Scientist: The target is ribosome-binding factor A from an unclassified Candidatus Omnitrophota bacterium: MSRLERVAQQLKREISKILLSEVQDPRIGFLTVTNVKVSPDLRVAKVYYTILGDEKLRESTQEGLESATRYIRRLVAHRMKIKFIPEIRFYFDSELTRRLKVDKILDELRDETMEFDKEEDSSEQ

The starting nanobody, numbered sequentially along its chain, is: QVQLVESGGGLVQAGGSLRLSCAASGALSSVAVVTWFRQAPGKEREFVAAVLTKKPVTTYLPSVKGRFTISRDNAKNTVYLQMSSLKPEDTAVYYCGGQVLFTGFKPENYDYWGQGTQVTVSS

A model of the two together, with the target as the first chain:
């Protein structure tokens, strides 16, 4: 496995963990990182992701990811113990989303005017 | 590793309320998402509601939105499903499922399952 492939796999693992547990922005919810591609010079990491929902949710998620990019980059640097941290750029992975649109849960979400419900029961109990 | 145990099911009249509990024997932090499914006789397991274990994001099946609320209590390692305005169509065995890493809402995506709790709504 090449150095680029090892870095990309480690980034995928760490960014996935960070997005689900360390970034509190509610616009970043049920999101899956599908792939990470690192440029040969290690200056840029392209992070591809999917979500379940319509274009409004996609745009909101992208805004949340862009707002959190600097924080994510800092956490990645700390966890991977690297001196040079690639610039992180998030891209929506439309091909995987297309495959998932026939999923029964996804079809029900789309057909019934449902959005991802970002309401939070944090006051709770 | 992690065992999930549902409780709180029972018989209730239409319009009534129940609160289901999904207690984890290990830390909830060892899974990324906890989800309630239900299964009526002769039907496939149906997604009901999900919550992320480490941040306050939830989602619901459209037919239960506004009637059901999913929540978590990290101190008790427990996820709840508060059900209100119950209808006979809500009658099912309710299952709690967990995924270590989130990959989707199909039953095949889940790593851990409870044994289920019966909810019966009479007219």
């Amino acid at each position: 496995m090449s150095r680029l492939e090892r870095v990309a796999q480690q980034l995928k693992r760490e960014i996935s963990k960070i997005l689900l547990s360390e970034v509190q922005d509610p616009r970043i919810g049920f999101l899956t990182v599908t792939n990470v591609k690192v440029s040969p010079d290690l200056r840029v990491a392209k992070v591809y992701y999917t979500i379940l929902g319509d274009e409004k949710l996609r745009e909101s998620t992208q805004e949340g990811l862009e707002s959190a990019t600097r924080y994510i980059r800092r956490l990645v640097a700390h966890r991977m113990k690297i001196k040079f941290i690639p610039e992180i750029r998030f891209y929506f992975d439309s091909e995987l989303t297309r495959r998932l649109k026939v999923d029964k849960i996804l079809d029900e979400l789309r057909d019934e005017t449902m959005e991802f419900d970002k309401e939070e029961d944090s006051s709770e109990q | 590793q992690v065992q999930l145990v549902e409780s709180g099911g029972g018989l209730v009249q239409a319009g009534g309320s129940l609160r289901l509990s999904c207690a984890a024997s290990g830390a909830l932090s060892s899974v990324a998402v906890v989800t309630w499914f239900r299964q009526a006789p002769g039907k496939e397991r149906e997604f009901v509601a999900a919550v992320l274990t480490k941040k306050p994001v939830t989602t619901y099946l459209p037919s239960v939105k506004g009637r059901f609320t999913i929540s978590r209590d990290n101190a008790k390692n427990t996820v709840y499903l508060q059900m209100s305005s119950l209808k006979p169509e809500d009658t099912a065995v309710y299952y709690c499922g967990g995924q270590v890493l989130f990959t989707g809402f199909k039953p095949e995506n889940y790593d851990y399952w409870g044994q289920g709790t019966q909810v019966t709504v009479s007219s």

How does it sit?

Colleague: Mainly around the target's loop residue Phe30. Binder Val33, Ala50, Leu52, Val57, Thr59, Phe102 and Phe105 all meet that ring, while binder Lys55 hydrogen-bonds to the target backbone nearby. All structures and outcomes here are computed, not measured. Each mutant is compared with the parent, the best design so far.

Scientist: Binder Val57 touches target Gly29 and Phe30, and binder Phe102 touches target Leu20, Phe30 and Leu31. Would V57F/F102Y be an upgrade?

Colleague: No, a predicted downgrade, with no reliable pose. The added ring could crowd the target loop, or the hydroxyl could be awkward to bury.

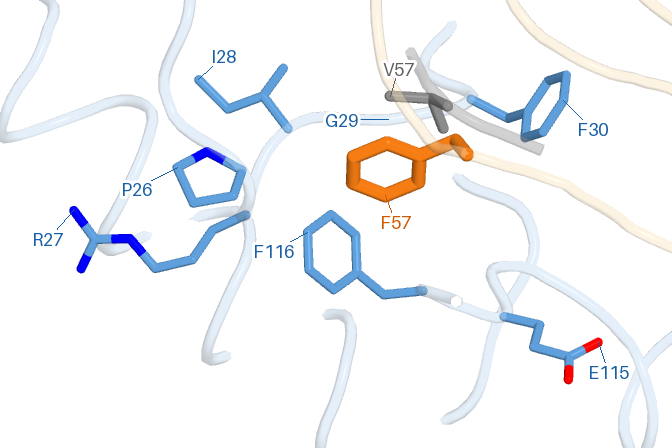
V57F near target Pro26, Gly29 and Phe30, with old side chains gray, new ones orange and target residues blue. Here and below, any dashes link polar atoms that lie close in one sampled model; the text counts only contacts that most of the models share.

Scientist: Binder Thr59 also leans on target Phe30. How would T59V/F102V fare?

Colleague: Likely worse than the parent, and its placement is uncertain. Valine probably lacks phenylalanine's reach, though losing threonine's hydroxyl may matter too.

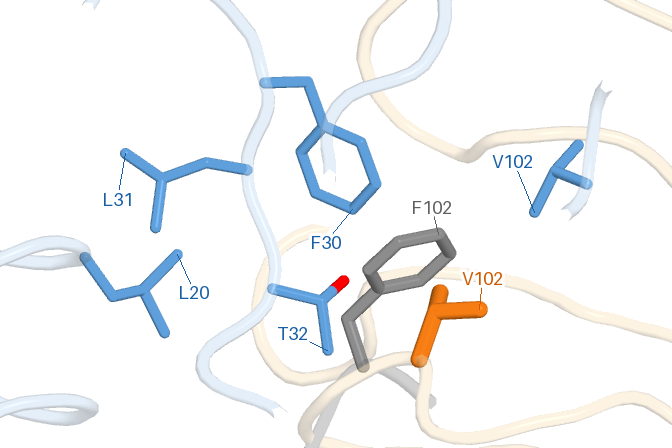
F102V near target Leu20, Phe30 and Leu31.

Scientist: Binder Lys54 rests on target Ser21. Is K54L/F102L an upgrade or a downgrade?

Colleague: A predicted downgrade, without a trustworthy pose. It gives up both a charge beside a polar residue and an aromatic ring in a greasy patch, so either swap could be responsible.

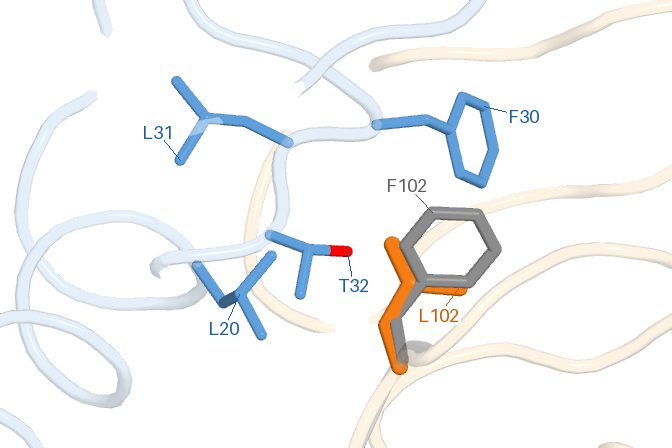
F102L overlaid on the parent's pose, near target Leu20, Phe30 and Leu31.

Scientist: Binder Leu52 lies against target Gly29 and Phe30. Is L52R worth pursuing?

Colleague: No, it is predicted to bind worse and finds no convincing position. That nonpolar surface probably cannot compensate for taking arginine's charge out of water.

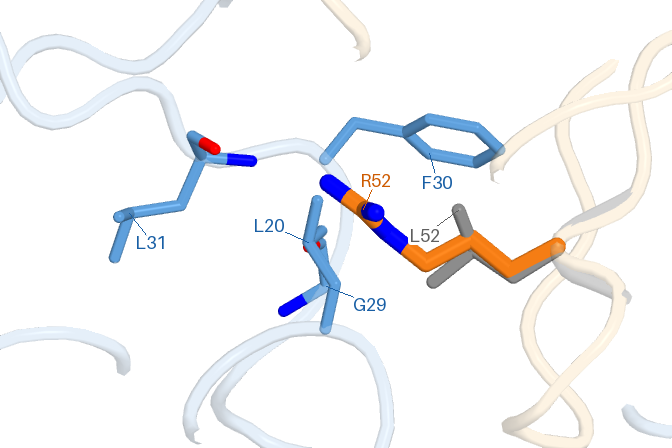
L52R overlaid on the parent's pose, near target Gly29 and Phe30.

Scientist: If the binder carried V57E, replacing the valine on target Gly29 and Phe30, would predicted binding strengthen?

Colleague: No, the prediction weakens, and the pose is unsettled. Perhaps this parent leaves the carboxylate poorly placed to reach water.

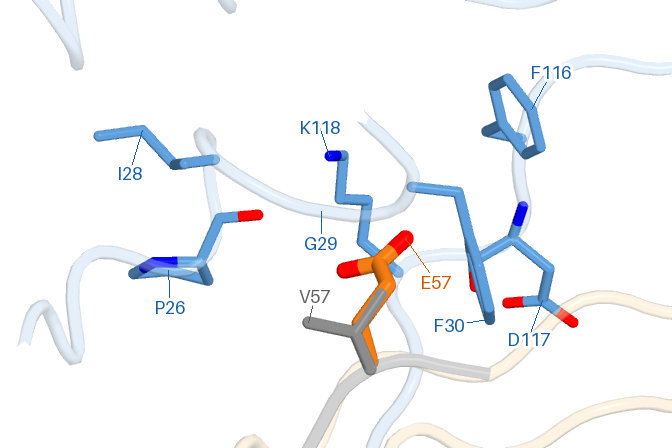
V57E overlaid on the parent's pose, near target Pro26, Gly29 and Phe30.

Scientist: L52G/P56T changes that same binder leucine and a proline with no lasting target contact. Is predicted binding lower or higher?

Colleague: Lower, with no dependable pose. Glycine removes the side chain covering target Gly29 and Phe30, and both swaps may loosen CDR2.

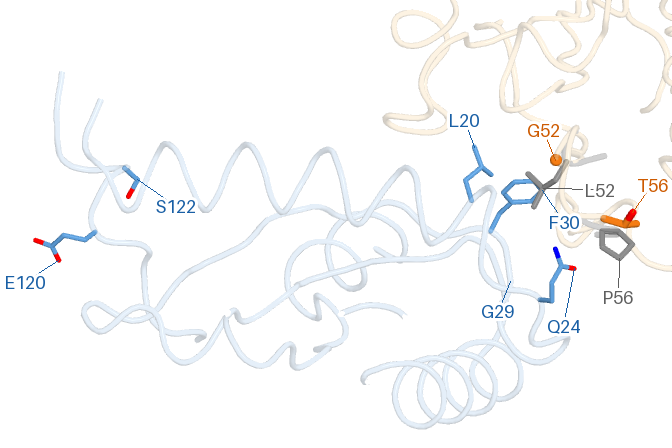
L52G/P56T near target Leu20, Gln24, Gly29 and Phe30.

Scientist: Binder Thr103 only grazes target Thr32. Suppose someone swaps in T103I. Is that an upgrade?

Colleague: No, a predicted downgrade, and the docking is doubtful. So light a contact explains little, though this edge may prefer a polar residue.

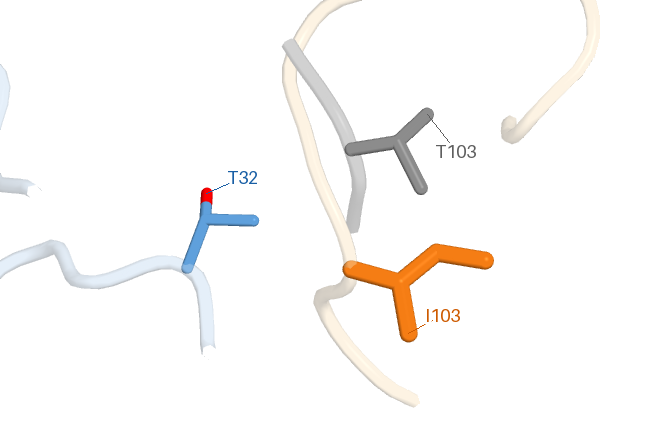
T103I beside target Thr32.

Scientist: Binder Val51 brushes target Phe30, where Val57 packs. How would V51Y/V57A fare?

Colleague: Likely worse, with no clear pose. Tyrosine might disturb the base of CDR2, while alanine offers the target loop less surface.

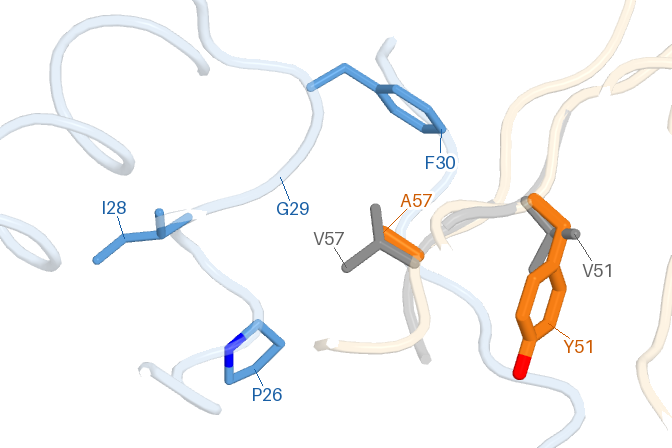
V51Y/V57A overlaid on the parent's pose, near target Gly29 and Phe30.

Scientist: Is K54Y, replacing the lysine on target Ser21, an upgrade or a downgrade?

Colleague: A predicted downgrade, again without a secure placement. A flexible, charged chain may suit this spot on the target helix better than a hydrophobic one.

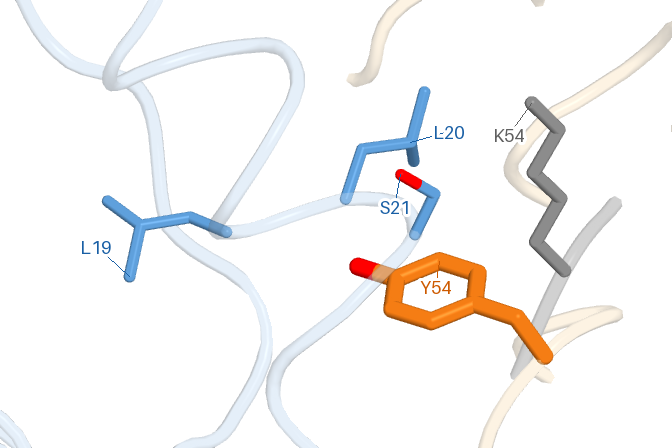
K54Y near target Leu19, Leu20 and Ser21.

Scientist: Binder Lys55 hydrogen-bonds to the backbone of target Leu19, Val23 and Ile28 and touches Gln24, while binder Thr58 skims target Phe30. Is K55Y/T58N worth pursuing?

Colleague: No, predicted binding is worse and the pose unreliable. Lysine's ammonium group can serve several backbone carbonyls at once, which tyrosine cannot. That is a plausible cause, though T58N may contribute.

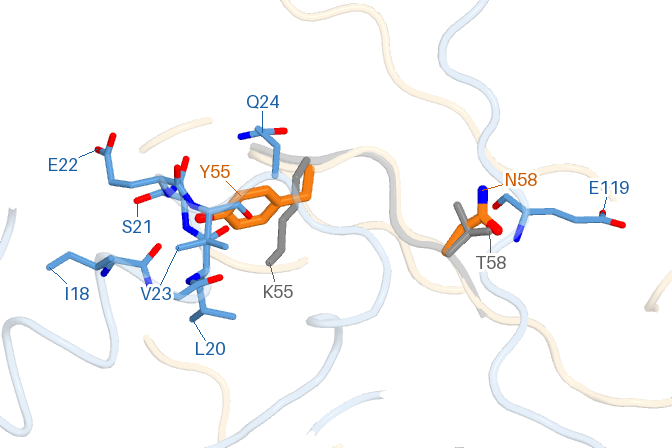
K55Y/T58N overlaid on the parent's pose, near target Leu19, Val23 and Gln24.

Scientist: Binder Leu52 covers target Gly29 and Phe30, and binder Phe105 touches Phe30 and the target's own Leu52. Would L52I/F105L strengthen predicted binding?

Colleague: Yes, the prediction strengthens, and this becomes the parent. The pose shifts: binder Ile52 keeps both contacts, Leu105 keeps only target Leu52, and Val57 leaves target Gly29. The reshaped hydrophobic surface may seat better, but neither swap can be credited alone.

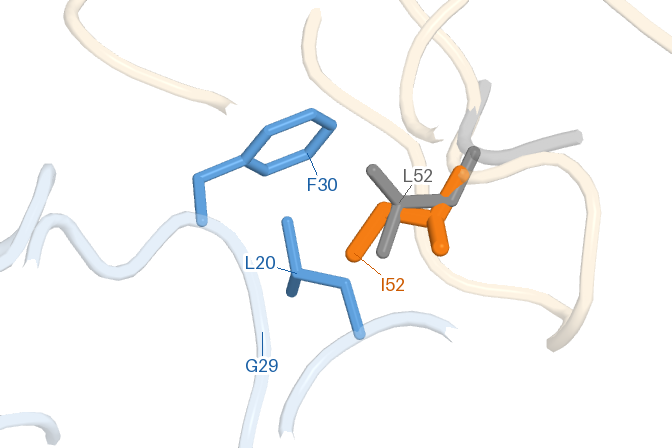
L52I near target Leu20, Gly29 and Phe30.

Scientist: Binder Val51 still brushes target Phe30, and Lys55 keeps its backbone bonds while touching target Leu20 and Gln24. Is predicted binding lower or higher after V51M/K55I?

Colleague: Much lower, with no credible pose. Isoleucine's side chain cannot hydrogen-bond, which again suggests Lys55 is an anchor, although V51M clouds the comparison.

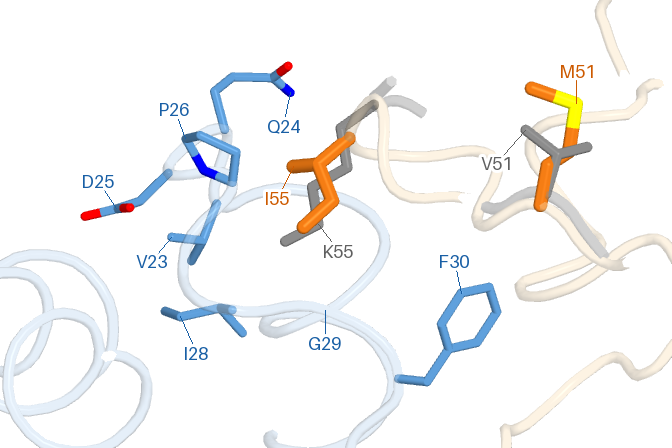
V51M/K55I overlaid on the parent's pose, near target Val23, Gln24 and Ile28.

Scientist: Suppose someone swaps in T103N, where the binder's threonine grazes target Thr32. Is that an upgrade?

Colleague: Yes, a predicted upgrade, and it carries forward. Asn103 touches Thr32 just as lightly, so contacts don't explain the gain. A polar edge preference would fit both this and the isoleucine result.

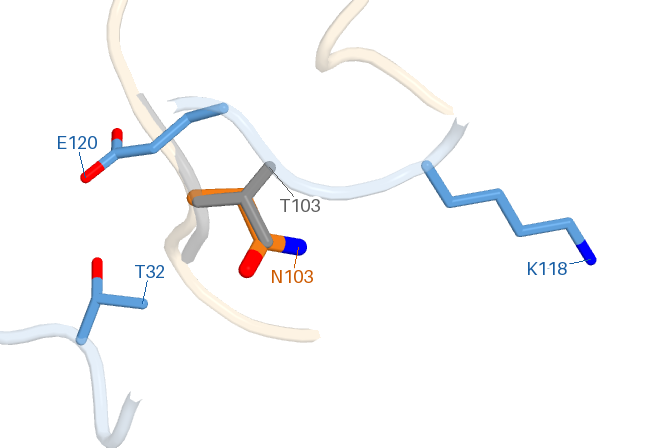
T103N beside target Thr32, with the old binder overlaid on the new pose.

Scientist: In this parent, binder Ala32 touches target Leu20, and Val57 touches target Pro26 and Phe30. How would A32G/V57E fare?

Colleague: Likely better, and both swaps stay. Binder Gly32 only skims Leu20, Ile52 gains contact with it, and Glu57 lies along target Gly29 and Phe30. Removing the methyl may make room for Ile52. V57E alone hurt the starting design, so either its effect depends on context or glycine outweighs it.

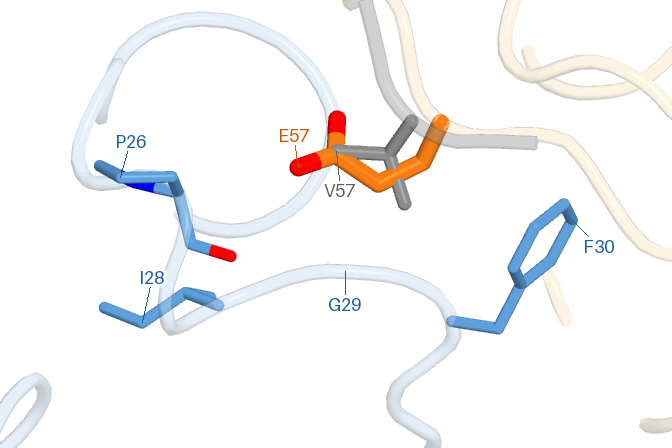
V57E near target Pro26, Gly29 and Phe30.

Scientist: G32R/I52Q replaces that glycine by target Leu20 and the isoleucine spanning Leu20, Gly29 and Phe30. Upgrade or downgrade?

Colleague: A large predicted downgrade, with no stable placement. Arginine probably crowds the site, and glutamine brings a polar amide to a greasy surface.

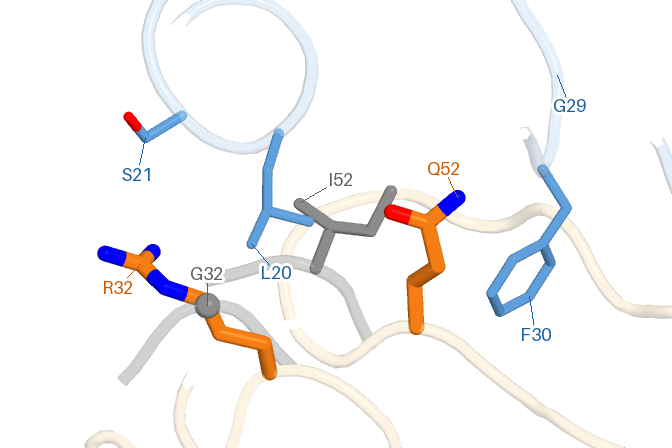
G32R/I52Q near target Leu20, Gly29 and Phe30.

Scientist: Binder Leu105 rests on target Leu52. Is L105T worth pursuing?

Colleague: Not for binding, which is predicted to be about unchanged, so leucine stays. Thr105 keeps the contact, suggesting that a smaller, partly polar side chain suffices.

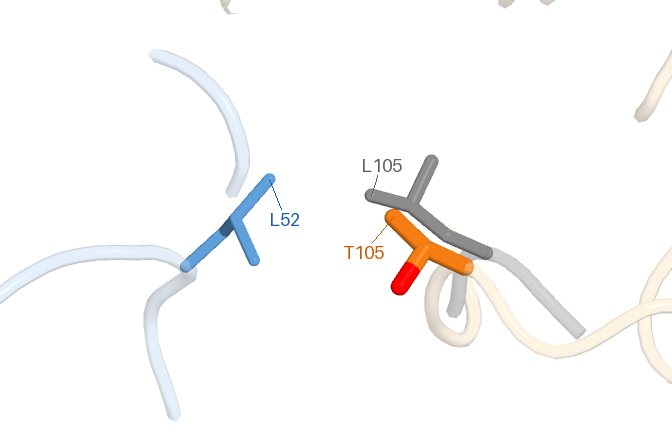
L105T beside target Leu52.

Scientist: Binder Phe102 now packs against target Phe30, Leu31 and Leu52, with a backbone hydrogen bond to Thr32. Would F102L strengthen predicted binding?

Colleague: No, the prediction weakens sharply. Leu102 retains those contacts, but binder Val33 loses target Phe30 and binder Thr59 loses target Leu52. The flat ring seems to fill the site in a way that keeps other residues seated.

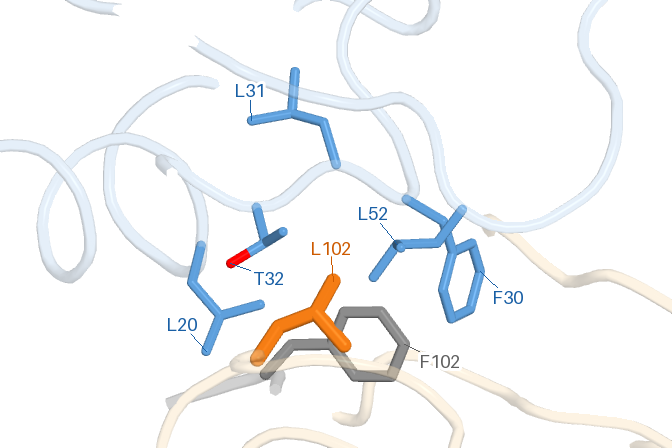
F102L near target Phe30, Leu31, Thr32 and Leu52.

Scientist: Binder Gly32 skims target Leu20, and Ala50 meets target Phe30. Is predicted binding lower or higher after G32D/A50S?

Colleague: Far lower, and no pose is convincing. Both swaps put polar groups beside hydrophobic target residues, probably costing contact with water for little return.

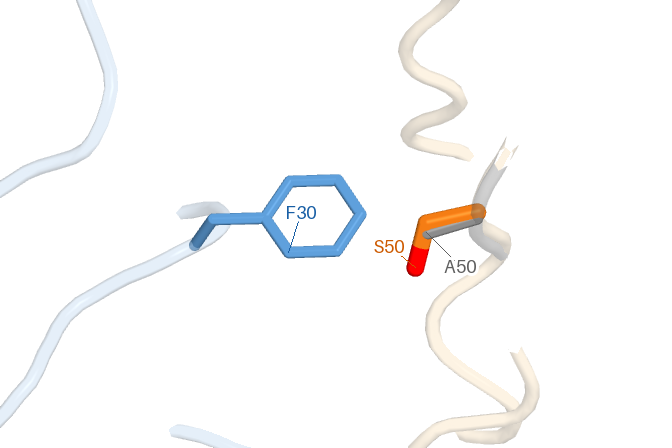
G32D/A50S's Ser50 overlaid on the parent's pose, beside target Phe30.

Scientist: Which design comes out best overall?

Colleague: The one with A32G/L52I/V57E/T103N/F105L, predicted to bind far better than the start, with a confidently modelled interface: QVQLVESGGGLVQAGGSLRLSCAASGALSSVGVVTWFRQAPGKEREFVAAVITKKPETTYLPSVKGRFTISRDNAKNTVYLQMSSLKPEDTAVYYCGGQVLFNGLKPENYDYWGQGTQVTVSS

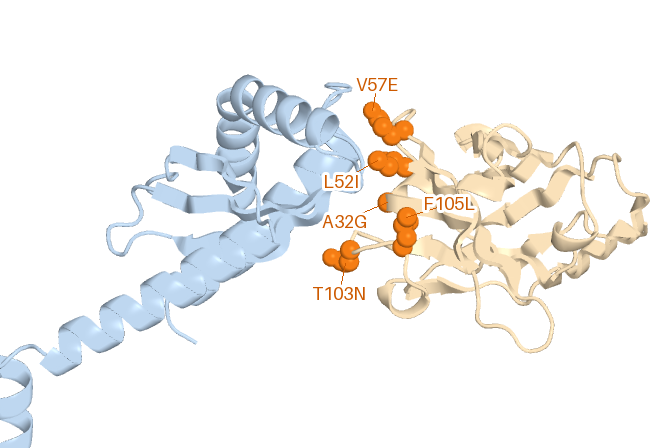
The final complex, with the target pale blue, the binder pale orange and side chains that differ from the start as orange spheres.

Scientist: What does this target want from a binder?

Colleague: The predictions favor a close, mostly hydrophobic fit around target Phe30 and Leu20. On the binder, that means Val33, a small Ala50, an aliphatic Ile52 and especially Phe102, with Thr59 bridging target Phe30 and Leu52. They also favor keeping Lys55 for the target's backbone carbonyls and Lys54 beside target Ser21, while binder Leu101 meets target Ser16 and Lys17.

Toward the edges, they favor a tiny residue at binder position 32 and a polar one at 103. Position 105 accepts leucine or threonine, and Glu57 is supported only alongside Gly32 in the shifted pose. They argue against replacing Phe102 or either lysine, and against charged or polar side chains at 32, 50 and 52, though much of that evidence comes from paired swaps.